# Designing a minibinder against a Flavobacteriales polyketide cyclase

The target is a polyketide cyclase from Flavobacteriales.

Target sequence: MMLKIISDKISIRSNALDCLEYLSNLNNYKNLFPLEKINNWESSTEHCKFSIQNTYTLDIKKQGLESNSIYLVSAEKSPFRFKIKVEIHEKDSLNCIAQITCDANVNPILKVLVGKPLNELFNYMANNIEKAILLE

Starting binder: NEEEEERRREKRREALEVLKNPKKALKELKKMEDSPEMKRLIEMLKELIEEYAEAIEEGDEEKIMDFYFEFFFLFIKLHVFMNQ

In silico complex, binder last:
């Protein structure tokens, strides 16, 4: 059963095309995480992998692209199956809106854990996009 | 004053939203306590909530973010255990 985790819609001071280009390269995703919380980062344009507390590996690969979306999927080393959609919608010529959705194939009893804490992890990532782009 | 009272109410609402799902999960998981490992995981969730309760009530954004990541780690542990 797929559990859905959805971020807020986050405004980014970047045009949509630049944001999509940045997020199409999985090397750039390191800049979206709290670096003190992850270990053993490895990546390429198409793939990223890292450990949480040196215990669980999250292994993610690019599944596809559409005009306003990046599709990511769990790779072999991840502890569960999931799909992530990163949506970028133009707000105006200088700004876009990001929203991240995750569909996780986990034990359905874990639905009771789905809420603000897990949503806020994706909000954290979306809120860091603007800062990460500016550091380039 | 009325402005200070409203600020206190907003902080309490925000704290309740942060703790809503963790506390609900604690109640629901206790109904399924059927092994020493599940008991351990439930205790870990209880301790996580207790450890961060003050910071959450105070609106300490940095500590609340730490709580979110610890909660995610526990979410993974629960899945791994339940999928064995």
């Amino acid at each position: 059963m797929m559990l859905k985790i959805i971020s807020d819609k986050i405004s980014i001071r970047s045009n949509a095309l630049d944001c999509l280009e940045y997020l199409s390269n999985l090397n750039n995703y390191k800049n979206l995480f709290p670096l003190e919380k992850i270990n053993n980062w490895e990546s390429s344009t198409e793939h990223c992998k890292f450990s949480i507390q040196n215990t669980y590996t999250l292994d993610i690969k690019k599944q596809g692209l559409e005009s306003n979306s990046i599709y990511l999927v769990s790779a072999e080393k991840s502890p569960f199956r999931f799909k992530i959609k990163v949506e970028i919608h133009e707000k105006d010529s200088l700004n876009c809106i990001a929203q991240i959705t995750c569909d996780a194939n986990v034990n359905p009893i874990l639905k009771v854990l789905v809420g603000k804490p897990l949503n806020e992890l994706f909000n954290y990532m979306a809120n860091n996009i603007e800062k990460a782009i500016l550091l380039e | 004053n009325e402005e200070e009272e409203e600020r206190r109410r907003e902080k309490r609402r925000e704290a309740l939203e942060v703790l809503k799902n963790p506390k609900k999960a604690l109640k629901e998981l206790k109904k399924m306590e059927d092994s020493p490992e599940m008991k351990r995981l439930i205790e870990m969730l209880k301790e996580l909530i207790e450890e961060y309760a003050e910071a959450i009530e105070e609106g300490d954004e940095e500590k609340i973010m730490d709580f979110y990541f610890e909660f995610f780690f526990l979410f993974i542990k629960l899945h791994v255990f339940m999928n064995q």

All structures and effects described here come from a structural model, and remain plausible but untested predictions.

## Helix 3 and helix 1

Q: Our template, meaning the best design so far, is initially the starting binder. Its Val80, in helix 3, rests on the target's Tyr56. Would you estimate that V80A strengthens, weakens or preserves binding?

A: Weakens it, by this estimate. Alanine still reaches Tyr56, though perhaps with too little surface. The template stays.

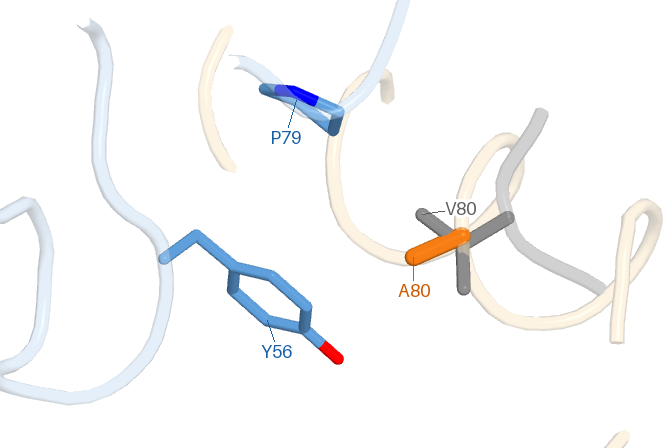
V80A beside the target's Tyr56 and Pro79, with the old side chain gray, the new one orange and target residues blue. Each close-up shows one of several predicted models, with close polar atoms joined by dashes; the text goes by what most predictions agree on, which may be fewer bonds.

Q: The binder's Phe75, in helix 3, lies against the target's Val106, Leu110, Leu113 and Leu118. Does F75I weaken the predicted interaction?

A: Yes, greatly. Isoleucine keeps Leu110 and finds Val114, but loses the others. It is hydrophobic too, yet probably too short to span this patch.

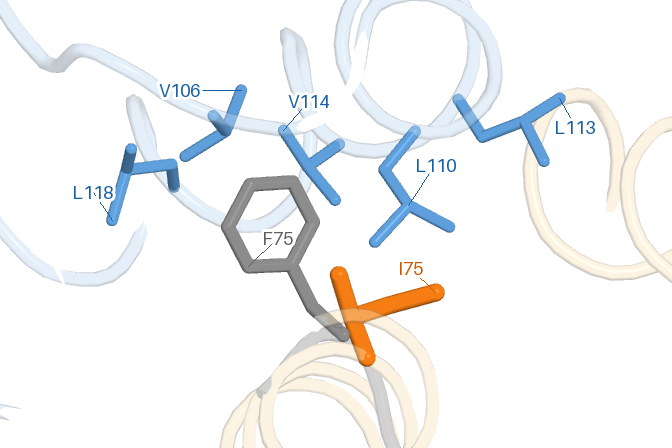
F75I with the target's Val106, Leu110, Leu113, Val114 and Leu118.

Q: In helix 1, the binder's Glu17 leans on the target's Lys116. Would E17S tighten or loosen the modelled grip?

A: Loosen it. Serine only grazes Lys116, and a long, acidic side chain plausibly makes a better neighbour for lysine.

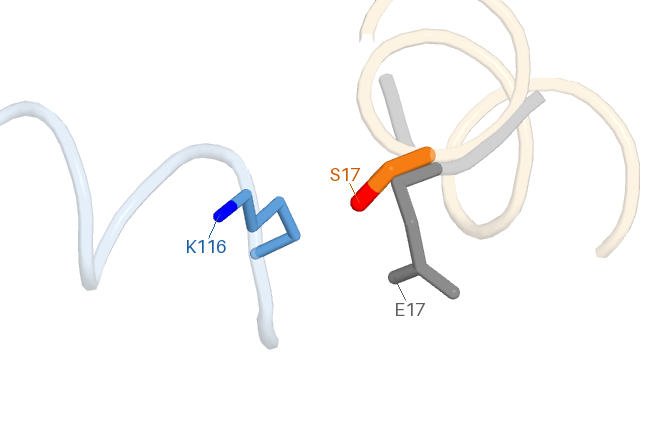
E17S beside the target's Lys116.

## The middle and start of helix 3

Q: The binder's Phe72 nestles among the target's Ile52, Leu58, Leu118 and Leu121. What is your verdict on F72E: tighter, looser or the same?

A: Far looser, as predicted, and the model cannot place this binder with confidence, so its contacts are unknown. Burying a charge among hydrocarbon side chains is presumably costly.

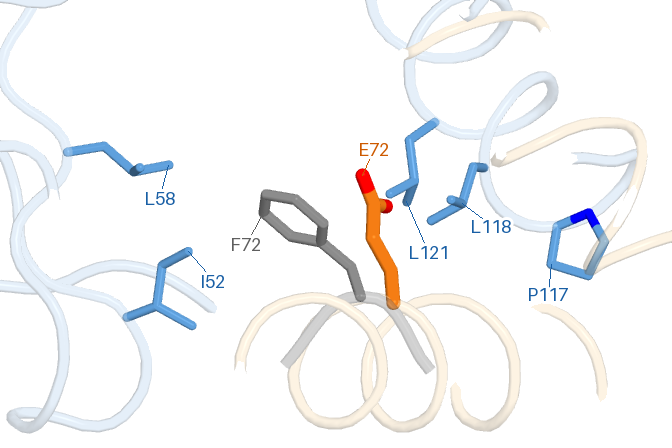
F72E laid onto the template's pose, with the target's Ile52, Leu58, Pro117, Leu118 and Leu121.

Q: The binder's Met65 touches the target's Tyr124. By your best estimate, does M65N strengthen, weaken or preserve binding?

A: It is predicted to weaken it. Asparagine loses Tyr124 and merely brushes the target's Glu120. A short, polar group likely cannot replace methionine's flexible, nonpolar reach.

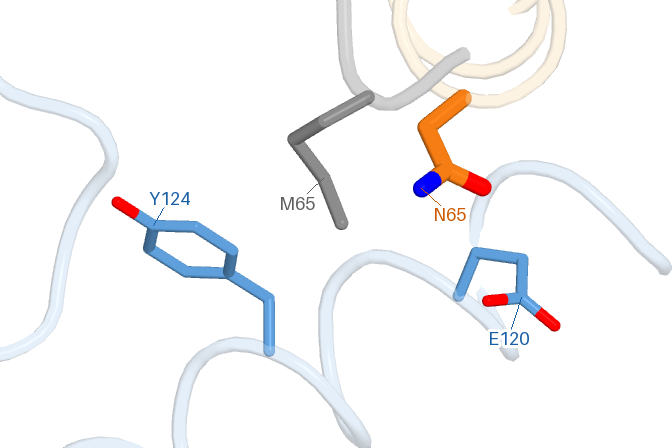
M65N with the target's Glu120 and Tyr124.

Q: Return to the binder's Phe72, in its cluster of target leucines and isoleucine. Does F72Y, which adds just a hydroxyl, weaken the interaction?

A: Yes, the computed interaction is far weaker. Tyrosine keeps Ile52, Leu58 and Leu118 but loses Leu121. Taken with glutamate, this suggests a site that tolerates polar groups poorly, even on a ring.

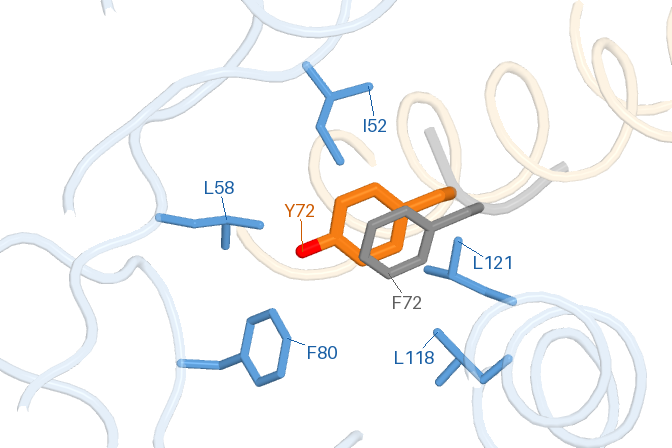
F72Y with the target's Ile52, Leu58, Phe80, Leu118 and Leu121.

Q: The binder's Tyr68 covers the target's Pro117, Glu120 and Leu121. Would Y68A tighten or loosen the grip?

A: Loosen it, the model says. Alanine retains only Pro117, probably leaving bare a stretch of target helix that the broad ring had shielded.

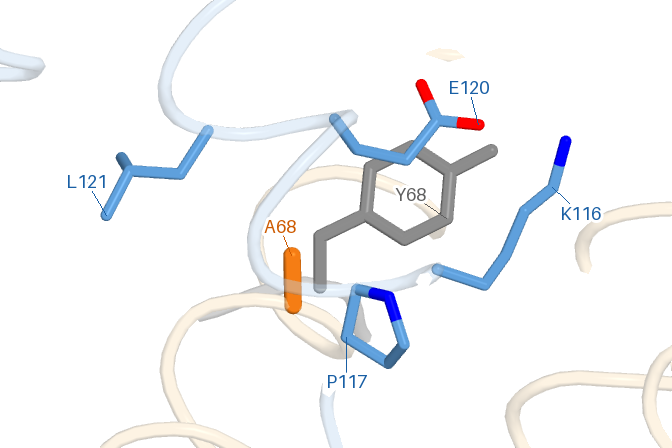
Y68A with the target's Lys116, Pro117, Glu120 and Leu121.

Q: Consider again the binder's Phe75, which bridges the target's Val106, Leu110, Leu113 and Leu118. Is F75V tighter, looser or the same?

A: Much looser, in prediction. Like isoleucine, valine touches only Leu110 and Val114. Both are branched close to the backbone and lack the ring's reach, so shape appears to matter alongside hydrophobicity.

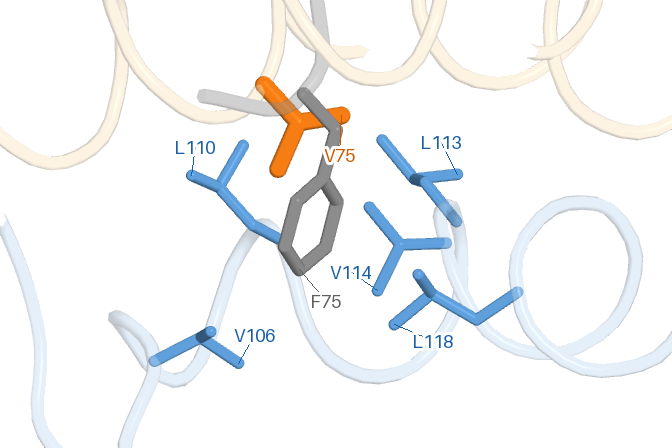
F75V with the target's Val106, Leu110, Leu113, Val114 and Leu118.

## Toward either end of helix 3

Q: The template still has Val80 against the target's Tyr56. Do you expect V80R to strengthen, weaken or preserve binding?

A: Weaken it, by this estimate. Arginine reaches both Tyr56 and the target's Pro79, but the binder's Phe73 slips off the target's Thr55 and Tyr56. A long, charged side chain may disturb the surrounding fit.

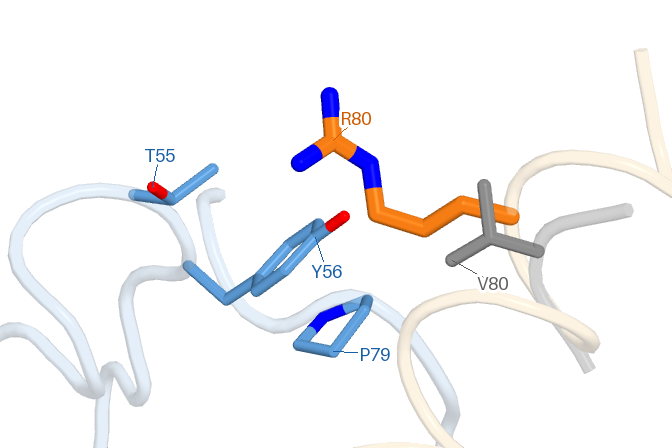
V80R with the target's Thr55, Tyr56 and Pro79.

Q: The binder's Phe69 meets the target's Pro34, Lys37 and Leu121. Does F69P weaken the interaction?

A: Yes, according to the model. Proline holds only Lys37. Losing the large ring is a likely cause, and proline, which lacks a backbone hydrogen-bond donor, may also strain the helix.

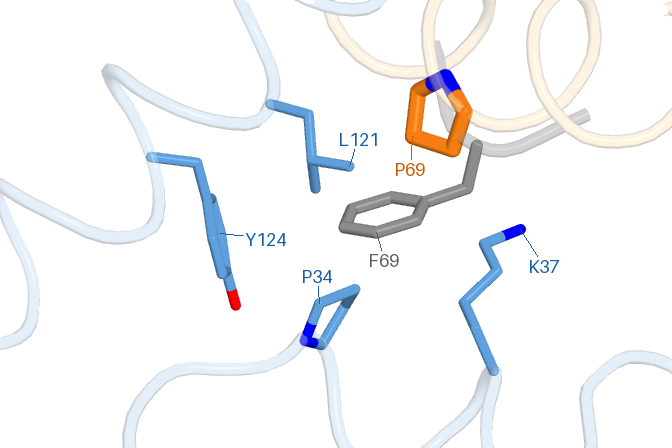
F69P with the target's Pro34, Lys37, Leu121 and Tyr124.

Q: Near the binder's C-terminus, Met82 lies along the target's Asn107, Ile109 and Leu110. Would M82E tighten or loosen the grip?

A: It is expected to loosen it. Glutamate forms a hydrogen bond with Asn107 but gives up Ile109 and Leu110. That bond apparently does not repay the lost hydrophobic contact.

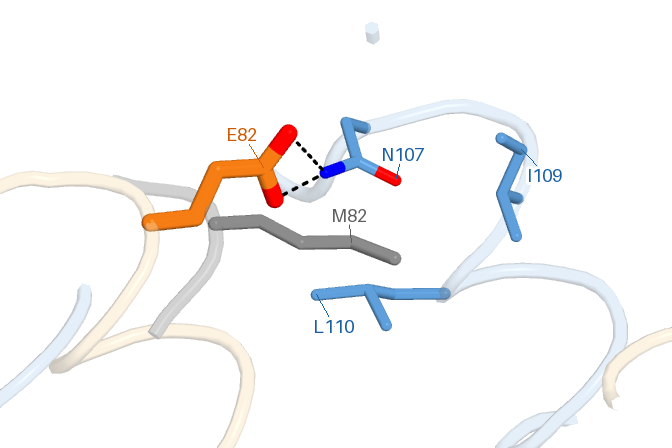
M82E with the target's Asn107, Ile109 and Leu110.

Q: Threonine has nearly the shape of the binder's Val80, which sits on the target's Tyr56. Your verdict on V80T: tighter, looser or the same?

A: Looser, as computed. Threonine still touches Tyr56, as did alanine and arginine, so that contact alone explains none of these outcomes. The position may prefer a side chain both medium-sized and fully nonpolar.

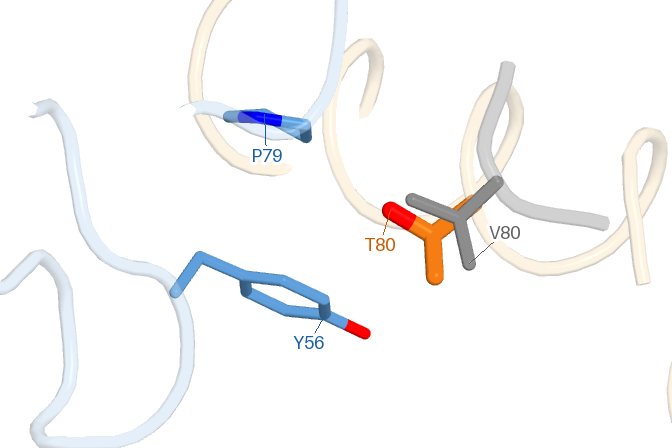
V80T with the target's Tyr56 and Pro79.

## Helix 1 and the rings of helix 3

Q: The template is still the starting binder. Its Asn21, in helix 1, hydrogen-bonds to the backbone of the target's Val114 and touches Gly115. Would you estimate that N21G strengthens, weakens or preserves binding?

A: Strengthens it, by this estimate, and this design becomes the template. Glycine loses the hydrogen bond and only skims the target's Val112 and Leu113. Its neighbours rearrange: the binder's Val18 gains the target's Pro117, Pro22 moves from Pro117 to Leu113, and Lys24 meets Val112. Removing the side chain may let helix 1 settle more comfortably.

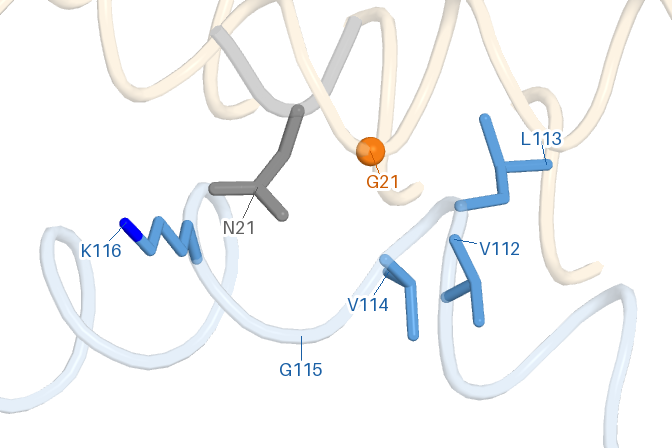
N21G with the target's Val112, Leu113, Val114, Gly115 and Lys116.

Q: In this template, the binder's Phe73 touches the target's Ile52, Gln53, Thr55 and Tyr56. Does F73V weaken the interaction?

A: No, the predicted interaction is essentially unaffected. Valine keeps Ile52 and Thr55, while the binder's Ile76 picks up the target's Phe80. The ring's other contacts seem dispensable, but with no clear gain, the mutation is not carried forward.

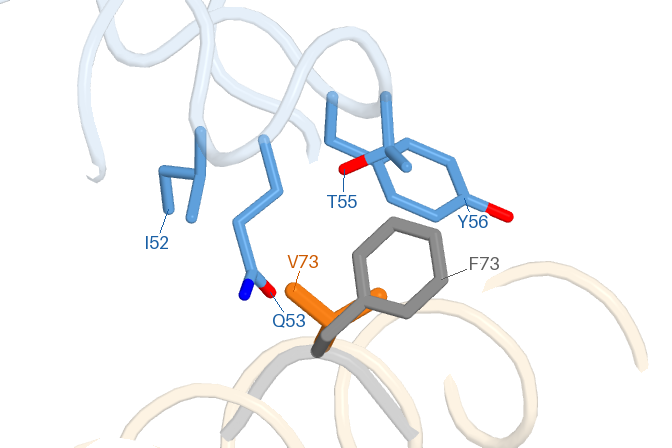
F73V with the target's Ile52, Gln53, Thr55 and Tyr56.

Q: The binder's Pro22, next to the new glycine, rests on the target's Leu113. Would P22A tighten or loosen the grip?

A: Tighten it, the model predicts, so the template now carries N21G and P22A. Alanine itself hardly reaches the target, just grazing Val112. Earlier in the helix, though, the binder's Glu14 comes against the target's Lys116, and Lys11 forms a salt bridge with Glu120, while also nearing the like-charged Lys116. Alanine favors helices and may relax a proline kink, making the benefit indirect.

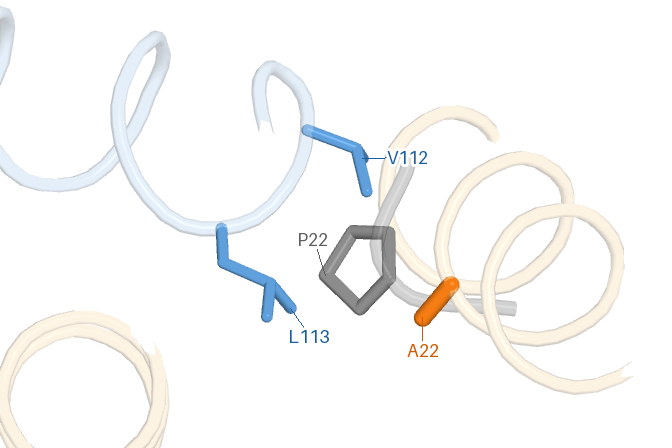
P22A with the target's Val112 and Leu113.

Q: The binder's Phe69 now touches only the target's Lys37. What is the verdict on F69V: tighter, looser or the same?

A: Looser, by prediction, so the template stays. Valine also touches Lys37, and the contacts do not explain the difference. Since proline fared worse too, the ring may offer better cover for lysine's hydrocarbon stem, or better support for the helix.

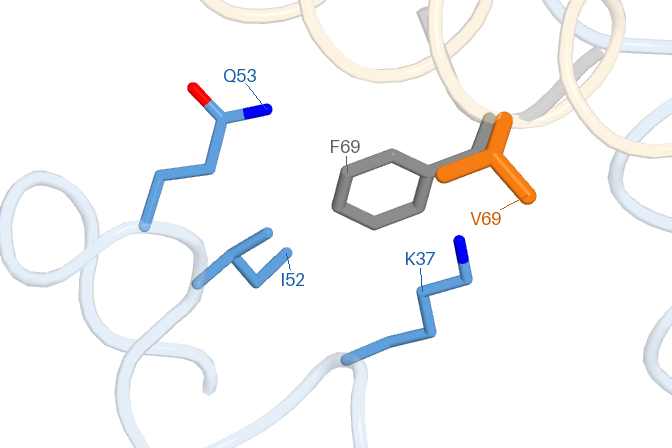
F69V with the target's Lys37, Ile52 and Gln53.

## The whole interface

The best design carries N21G and P22A. It is predicted to bind far better than the starting binder, with a confidently modelled interface.

Final binder: NEEEEERRREKRREALEVLKGAKKALKELKKMEDSPEMKRLIEMLKELIEEYAEAIEEGDEEKIMDFYFEFFFLFIKLHVFMNQ

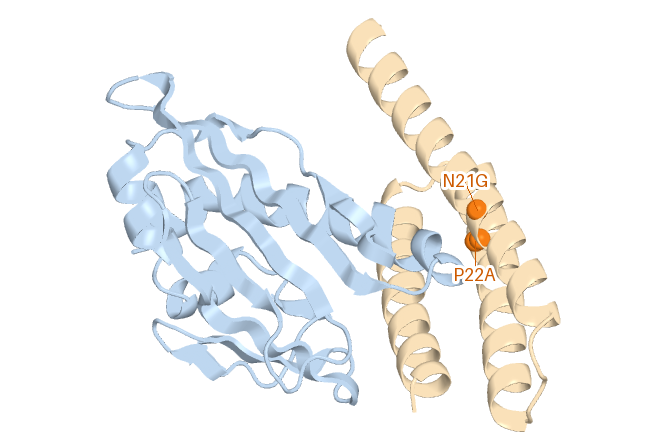
The final complex, with the target pale blue, the binder pale orange and side chains that differ from the start as orange spheres.

## What this target wants from a binder

The predictions favor a hydrophobic, aromatic face on the binder's helix 3, anchored by Phe72 and Phe75. In the best design, Phe72 meets the target's Ile52, Phe80 and Leu118, while Phe75 spans Phe80, Val106, Leu110, Leu113 and Val114. The largest predicted losses come from polar groups at binder position 72 and smaller, branched side chains at 75.

Around this core, the model prefers the binder's Tyr68, Phe69, Met65, Val80 and Met82 to every replacement tried, whereas position 73 accepts valine as well as phenylalanine. Trading nonpolar contact for a polar group, even one that forms a hydrogen bond, is disfavored at positions 65 and 82.

On the binder's helix 1, the predictions favor glycine at 21 and, alongside it, alanine rather than proline at 22. Glutamate is preferred to serine at 17, though that was tried only in the starting binder. In the best design, the binder's Glu14 and Lys11 form salt bridges with the target's Lys116 and Glu120, and Asp66 on helix 3 pairs with the target's Lys37, but no mutation tests these pairs directly.